# Fitting a minibinder to a DUF6261 family protein

The binder covered a largely helical surface of a DUF6261 family protein from Reichenbachiellaceae, where a hydrophobic patch lay among polar side chains, with a basic stretch near the N-terminus.

Target sequence: MIKLRTSYLLPAELAETTANYLKAIQEAGITDPFVLKIVDLLELDLEALQQALVAVRLNQLVSELSKLDALRDDLFIGFRDLVDANKRRRSEVIQEAYNKVWPVIEQAGTGLYRLGYTEQSGKLSALFNELDEEQYQPAMTTMNVKEIYEELKQAQVEFNNLYNERLEADQLADYPTLSEAKSGIAPHLNALISTFDILQSTTDGEFEELITQIDGITSSVMTVAKARKTRSENEATETEEEAPEEVA

Starting binder, 67 residues: MKEEKLEELVEEYIKLFDNKMNYLYYLLEQKKKGEFPDLDEDDLADIANEKYKERFIKIFEEYRKNQ

A model of the two together, with the target as the first chain:
């Protein structure tokens, strides 16, 4: 059988490969108790590895949410200040537009960007629900603030989408490290492949179709992993040659 | 076959694989020191596999006898 080099695989590749093996074995209807015992171990390992991957994603989402919060803060301040600046213009049409829009901003709160994530989103939603009415659209166009208003609405949509992704990730998070999860799954994957190696040599083709499918899965992931490994080794060698050791 | 015996054989099989991997790691360390200049990592893995192959088969034969 084609060798699976688990140390070459990224955690996500290892999870995908394991899932594909388990699917192939399930669809083949394997009843061998030895194989099924290893499958049971791998099902637990896959769950642990998937939870570890979610925990890494959750940490990334915290940083990304902070950036989107800062963006919507800047756009709200920009929108508010551009509307407020129109109070100094002498056009009667512009003064009427200002007097229509500014009270809506005041009602939402001129400092709403200082609120927590959920309360700020609620205030922005109320602001958009009112200003999206037809009576306010011409006023915002007249004051030349429509573009930044639409940018602010888009920033809130992006923030809310990412916030909901974080809530879903929180439900799935458990706390194995990626290193612990990878160390747990590797021996069981190796035992699975070794078992099919023996079955290949000790049976009259009973498992040939499944073994071919498993080899196809292994070949697909190992081609990418070996190419990545070779590039990493070449880069390390080139860096070492170009940056000679310093004497302490 | 009793469930406890099955679990024992599967556990023994997994532990035997750890022993094979420790042997492979030893070979890879010797390669870093200049041993095996004509052999790549897959060749060394084949050497380790061949050394342990009969032991894996014996565990599986014991499983087959007791099935």
């Amino acid at each position: 059988m084609i060798k699976l080099r688990t140390s070459y695989l990224l955690p996500a590749e290892l999870a995908e490969t394991t899932a594909n093996y388990l699917k192939a074995i399930q669809e083949a209807g394997i009843t061998d108790p030895f194989v099924l015992k290893i499958v049971d171990l791998l099902e637990l390992d896959l769950e642990a590895l998937q939870q570890a991957l979610v925990a890494v994603r959750l940490n990334q989402l915290v940083s990304e949410l902070s950036k989107l919060d800062a963006l919507r803060d800047d756009l709200f301040i920009g929108f508010r200040d551009l509307v407020d600046a129109n109070k100094r213009r002498r056009s009667e049409v512009i003064q009427e537009a200002y007097n229509k829009v500014w009270p809506v901003i005041e009602q939402a709160g001129t400092g709403l960007y200082r609120l927590g994530y959920t309360e700020q989103s609620g205030k922005l939603s109320a602001l958009f629900n009112e200003l999206d009415e037809e009576q306010y659209q011409p006023a915002m166009t007249t004051m030349n603030v429509k573009e930044i208003y639409e940018e602010l609405k888009q920033a809130q949509v992006e923030f809310n989408n990412l916030y909901n992704e974080r809530l879903e990730a929180d439900q799935l998070a458990d706390y194995p490290t990626l290193s612990e999860a990878k160390s747990g799954i590797a021996p069981h994957l190796n035992a699975l492949i070794s078992t099919f190696d023996i079955l290949q040599s000790t049976t009259d083709g009973e498992f040939e179709e499944l073994i071919t499918q498993i080899d196809g899965i292994t070949s697909s992931v190992m081609t990418v992993a070996k190419a990545r490994k070779t590039r990493s080794e070449n880069e390390a060698t080139e860096t070492e040659e170009e940056a000679p050791e310093e004497v302490a | 076959m009793k469930e406890e015996k099955l679990e024992e054989l599967v556990e023994e099989y997994i532990k035997l694989f750890d022993n094979k991997m420790n042997y492979l790691y030893y070979l890879l360390e010797q390669k870093k020191k200049g041993e095996f200049p004509d052999l790549d990592e897959d060749d060394l893995a084949d050497i380790a596999n061949e050394k342990y192959k009969e032991r894996f088969i014996k565990i599986f034969e014991e499983y087959r006898k007791n099935q």

Binder helix 1 ran past target Phe34, Lys37 and Pro187. Helix 2 reached from target Lys3 and Arg5 to Ile198 and Phe34. All structures and binding effects here are computed estimates, unconfirmed by experiment.

## 1. Leu6→Ile and Asp18→Asn

Leu6→Ile with Asp18→Asn was worth a look, because it greatly impaired predicted binding. Leu6 had rested against target Pro33, Phe34 and Lys37, whereas isoleucine kept only Pro33, and binder Glu3 lost its salt bridge to Lys37. Position 18 grazed target Pro187 either way. The poorer fit of a β-branched side chain was a plausible cause, though neither swap was tested alone.

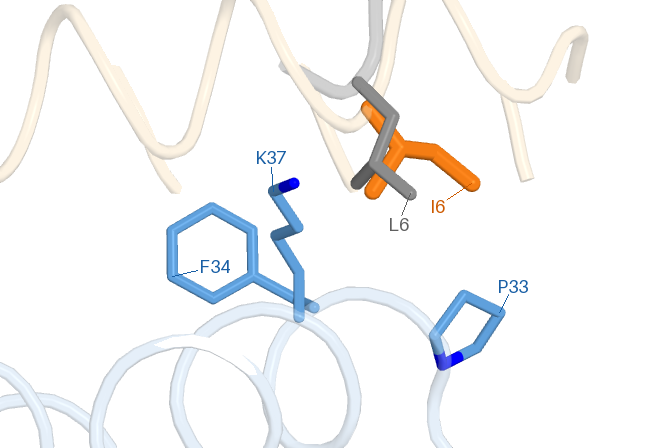
Leu6→Ile beside target Pro33, Phe34 and Lys37, with the old side chain gray, the new one orange and target residues blue. Dashes in these pictures mark polar contacts in a single prediction; the description keeps to bonds found in a majority of the models.

## 2. Ala45→Gly

For this binder, Ala45→Gly was predicted to be roughly binding-neutral. Removing the methyl group loosened contact with target Lys3, and binder Ile57 slipped off target Ile198. Neither contact seemed essential, and the starting design remained the current lead.

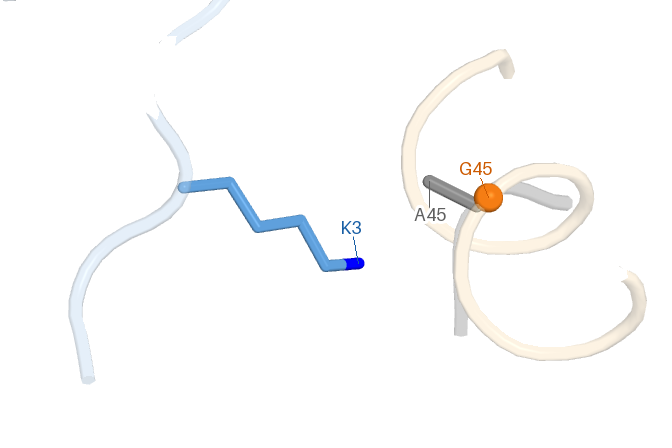
Ala45→Gly beside target Lys3.

## 3. Tyr13→Met and Ile57→Glu

For the Tyr13→Met, Ile57→Glu variant, predicted binding improved, and it became the current lead. Methionine gave up tyrosine's hydrogen bonds to target Ser194 and Thr195 but packed against Phe34 and Thr195. Glu57 left target Ile198, while binder Val10 reached target Ile38 and binder Phe56 reached Ser194. A slimmer, flexible residue 13 may have let its neighbors settle closer, but the credit could not be divided between the swaps.

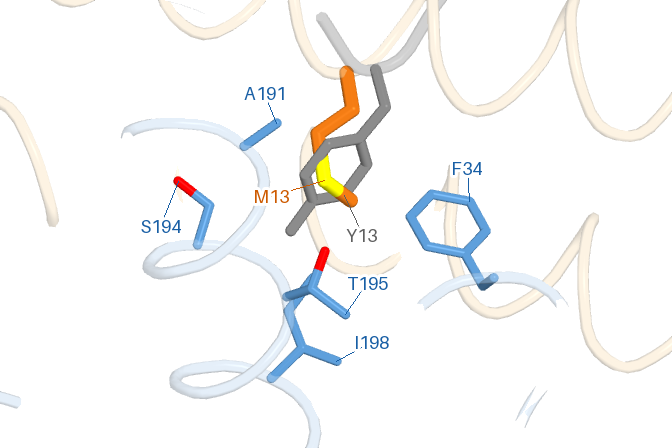
Tyr13→Met among target Phe34, Ala191, Ser194, Thr195 and Ile198.

## 4. Leu9→Val and Arg64→Leu

With Leu9→Val and Arg64→Leu in place, the modelled binder plausibly bound about as well as the current lead, which was retained. Position 9 lost a faint contact with target Phe34, and position 64 traded a hydrogen bond to target Thr202 for packing against Thr203. The binder also took a different pose, making the individual swaps hard to read.

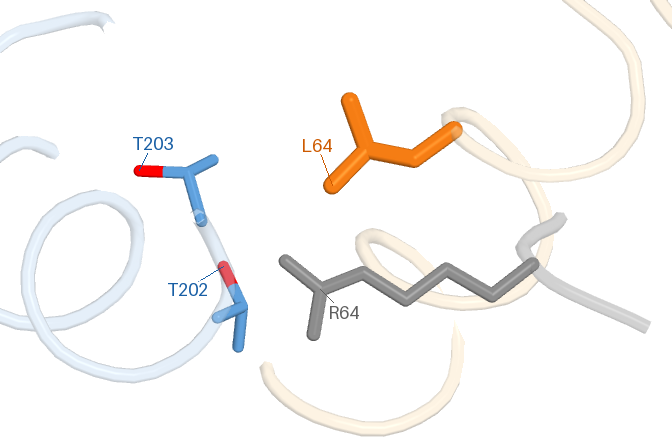
Arg64→Leu near target Thr202 and Thr203, with the old binder laid onto the new pose.

## 5. Glu7→Asn

Assessed by prediction, Glu7→Asn performed like the current lead and was not kept. A hydrogen bond to target Lys37 replaced glutamate's salt bridge and packing there. The charge seemed dispensable, perhaps because binder Glu3 also paired with that lysine.

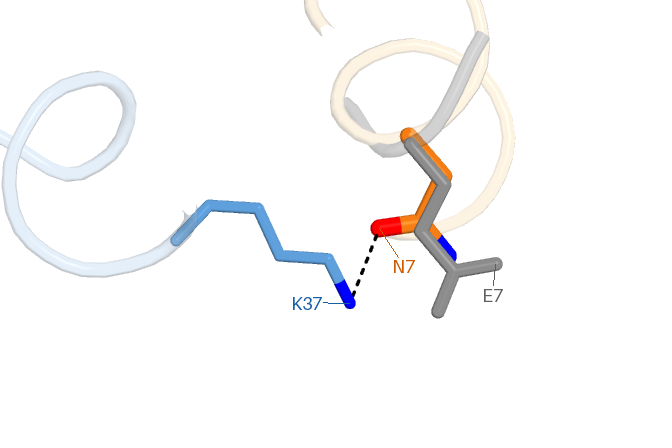
Glu7→Asn beside target Lys37.

## 6. Phe56→Met and Gln67→His

On a computed pass, Phe56→Met with Gln67→His seemed to hurt binding severely. Methionine only brushed target Ser194, where the ring had packed, and binder Val10 and Met13 lost contact with target Ile38 and Thr195, respectively. His67 packed against target Pro33, and binder Glu41 and Asp42 gained salt bridges, without rescuing the design. The ring may have braced the interface, although its loss was not isolated.

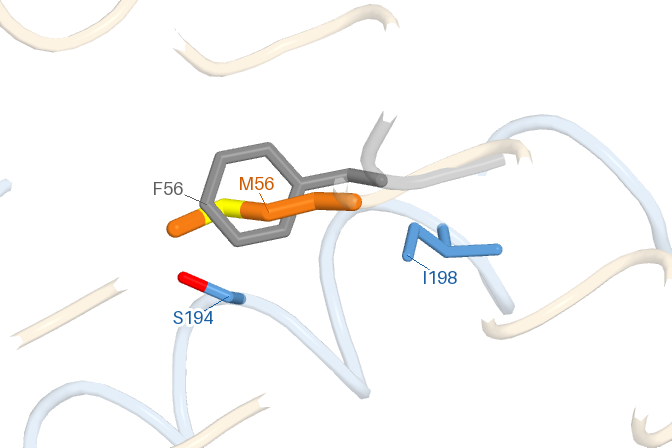
Phe56→Met near target Ser194 and Ile198.

## 7. Glu41→Ile and Arg64→Val

Glu41→Ile with Arg64→Val merited a look, because it sharply impaired predicted binding. The salt bridge to target Arg5 and the hydrogen bond to target Thr202 both vanished, and binder Met13 and Phe60 withdrew from target Thr195. Since Arg64 had been replaced without cost in step 4, suspicion fell on putting a hydrophobic residue 41 beside the target's basic stretch.

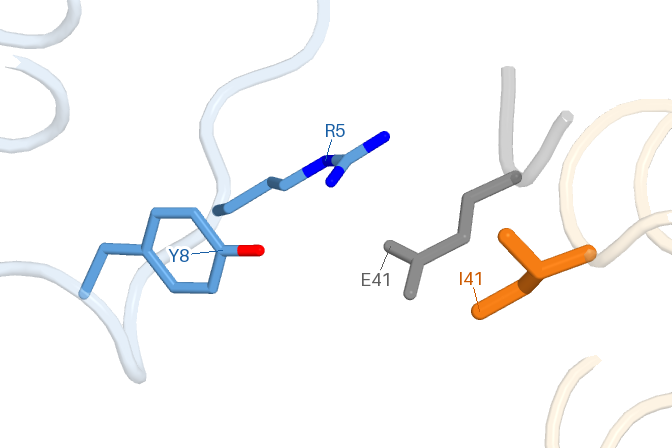
Glu41→Ile near target Arg5 and Tyr8.

## 8. Phe17→Gln and Leu24→Tyr

For this binder, Phe17→Gln with Leu24→Tyr helped predicted binding, and both were carried forward. Glutamine preserved the packing against target Asn190 and added a hydrogen bond to Ser194, which phenylalanine could not make. Tyr24 merely skimmed target Arg5, while binder Ile59 gained contact with target Phe34. An amide plausibly suited this polar spot, but either swap could have contributed.

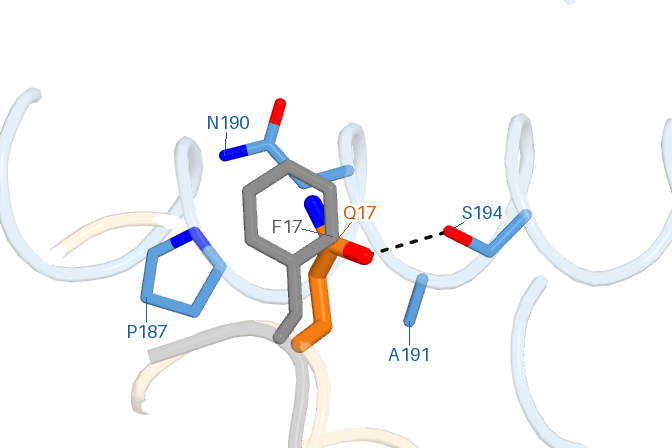
Phe17→Gln among target Pro187, Asn190, Ala191 and Ser194.

## 9. Arg64→Lys

For the Arg64→Lys variant, computed binding persisted about unchanged, and the current lead stood. Lysine dropped the hydrogen bond to target Thr202 and only grazed Asp32. This lone swap supported the inference that the bond contributed little.

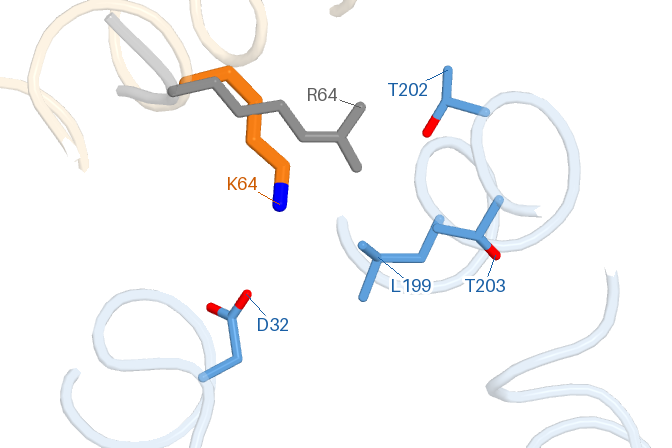
Arg64→Lys near target Asp32, Leu199, Thr202 and Thr203.

## 10. Phe60→Val and Tyr63→Leu

With Phe60→Val and Tyr63→Leu in place, the binder was predicted to bind worse. Phe60 had spanned target Phe34, Thr195, Ile198 and Leu199, but valine reached only Ile198. Leu63 still touched Phe34 but lacked tyrosine's hydrogen bonds to target Asp32 and the Phe34 backbone. Either thinner packing or the missing hydroxyl could have explained the decline.

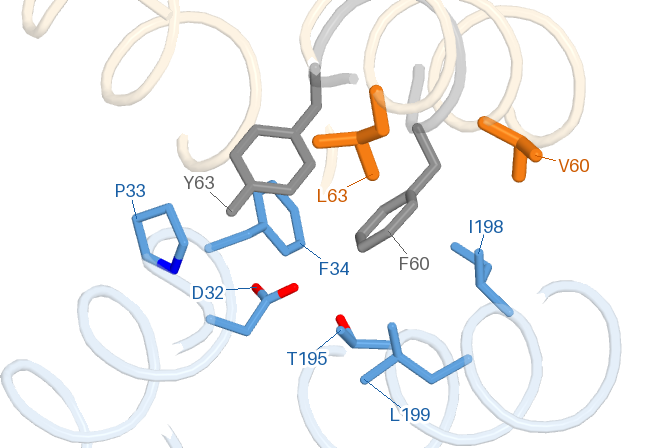
Phe60→Val and Tyr63→Leu against target Asp32, Pro33, Phe34, Thr195, Ile198 and Leu199.

## 11. Phe60→Lys

Assessed alone, Phe60→Lys fell far below the current lead in predicted binding. Lysine kept target Ile198 and hydrogen-bonded to Ser201, but abandoned Phe34, Thr195 and Leu199. Binder Ile59 also lost Phe34. A charged chain apparently could not replace a broad ring on this hydrophobic patch.

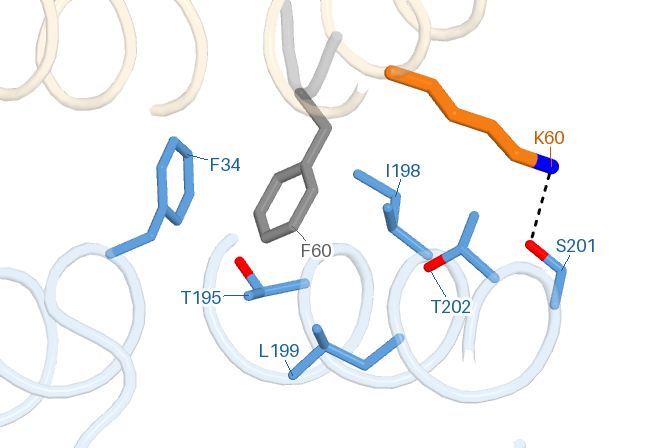
Phe60→Lys among target Phe34, Thr195, Ile198, Leu199, Ser201 and Thr202.

## 12. Asp18→Lys

On a computed pass, Asp18→Lys seemed to help binding, and it joined the current lead. Aspartate had made no lasting contact, whereas lysine packed against target Pro187. Binder Gln17 gained packing on Pro187 and Ala191, and binder Met21 on target Ala186, although binder Glu41 let go of target Arg5 and Tyr8. Lysine's long hydrocarbon stem probably supplied reach that aspartate and asparagine lacked.

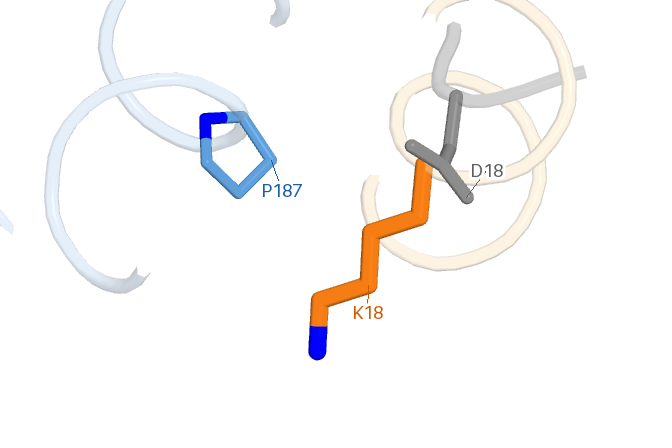
Asp18→Lys beside target Pro187.

## 13. Val10→Phe and Glu41→Ala

Val10→Phe with Glu41→Ala deserved a look, because it greatly impaired predicted binding. The ring added target Ile38 and Leu41 to valine's contacts, but binder Ile59 lost target Phe34, binder Phe60 lost Leu199, and binder Glu57 lost the Ile198 contact it had since acquired. Ala41 touched target Tyr8 but forfeited glutamate's salt bridge, by then with Lys229. The ring may have wedged helix 2 away, or the missing acid may have mattered, as suspected in step 7.

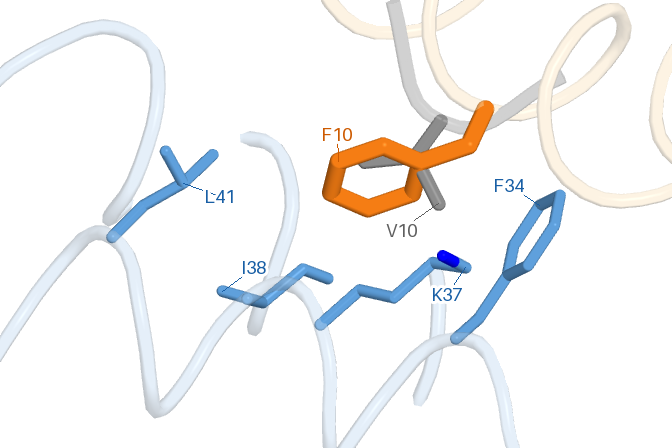
Val10→Phe among target Phe34, Lys37, Ile38 and Leu41.

## 14. Glu57→Gln and Phe60→Tyr

For this binder, Glu57→Gln with Phe60→Tyr was about neutral for predicted binding and was not kept. Gln57 still lay against target Ile198. Tyrosine preserved phenylalanine's packing and added a hydrogen bond to target Asp32, while polar contacts around target Arg5 and Tyr8 reshuffled. Keeping the ring seemed to matter more than adding a hydroxyl.

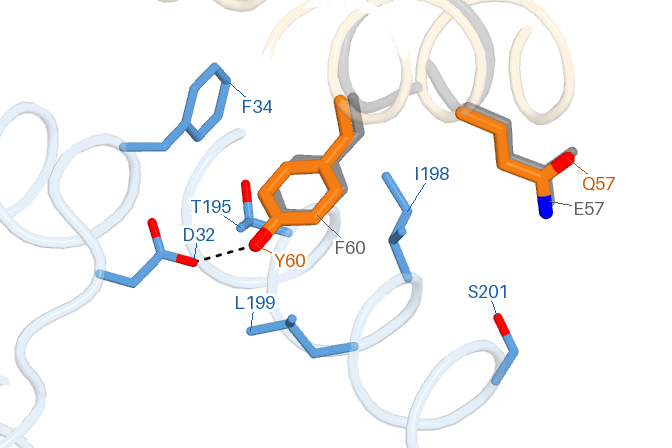
Phe60→Tyr and Glu57→Gln near target Asp32, Phe34, Thr195, Ile198, Leu199 and Ser201.

## 15. Leu9→Glu and Glu57→Asp

For the Leu9→Glu, Glu57→Asp variant, predicted binding deteriorated. Glu9 lost leucine's light touch on target Phe34, and the shorter Asp57 scarcely reached target Ile198. The pose shifted, pulling binder Leu6 off target Pro33 and Phe34 and breaking binder Glu3's salt bridge to Lys37. The contacts did not reveal which swap drove the shift.

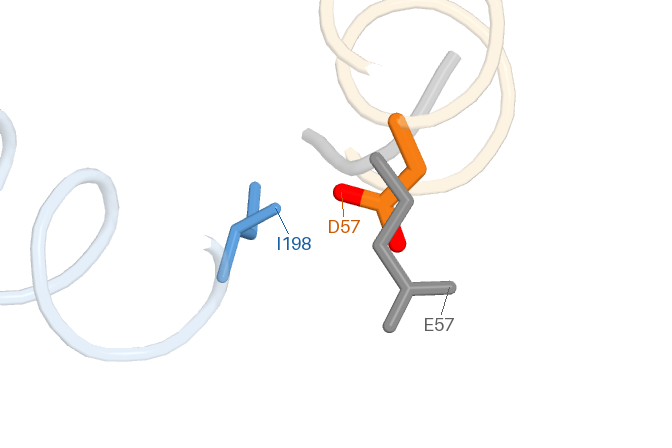
Glu57→Asp beside target Ile198.

## 16. Glu7→Ala

With Glu7→Ala in place, the binder was expected to bind about the same, and the current lead stayed. Alanine lost the salt bridge to target Lys37 and hardly touched it. As in step 5, the pairing appeared optional.

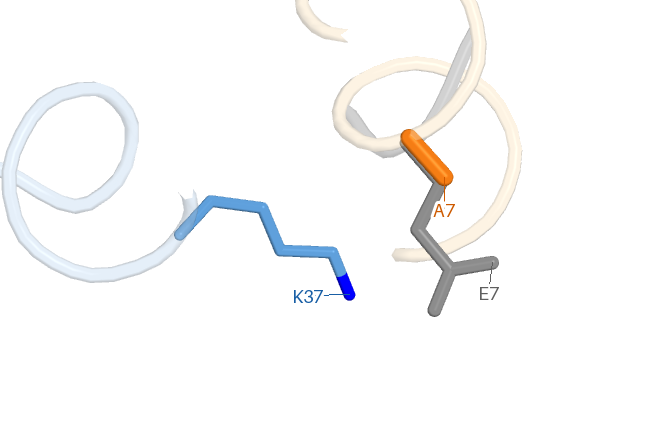
Glu7→Ala beside target Lys37.

## What the target wants from a binder

The best design came from step 12 and carried Tyr13→Met, Phe17→Gln, Asp18→Lys, Leu24→Tyr and Ile57→Glu. Its predicted binding was far better than the starting design's, with a confidently modelled interface.

Final binder: MKEEKLEELVEEMIKLQKNKMNYYYYLLEQKKKGEFPDLDEDDLADIANEKYKERFEKIFEEYRKNQ

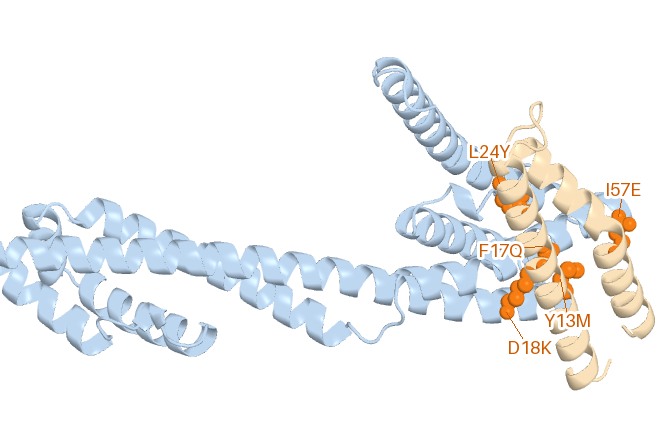
The final complex, with the target pale blue, the binder pale orange and side chains that differ from the start as orange spheres.

The predictions favored, most clearly, an aromatic ring at binder position 60, covering target Phe34, Thr195, Ile198 and Leu199. Around Phe34, they favored binder Leu6, a compact Val10, a flexible Met13 and the hydrogen-bonding Tyr63, with Phe56 retained nearby, though these preferences came from paired swaps.

Toward target Pro187 and Ser194, they favored a long side chain at binder position 18 and, less certainly, an amide at 17. Facing the target's basic residues, the best design kept binder Glu41, Asp42 and Asp46. Only Glu41 was varied, and both designs without it fared far worse, each alongside another swap. Binder positions 7, 45 and 64 appeared tolerant.

The predictions argued against a charged or small residue at binder position 60 and, more tentatively, against bulk at 10, a hydrophobic residue at 41, or an acid at 9 combined with a shortened 57. Added polar contacts did not make up for lost packing on the hydrophobic patch.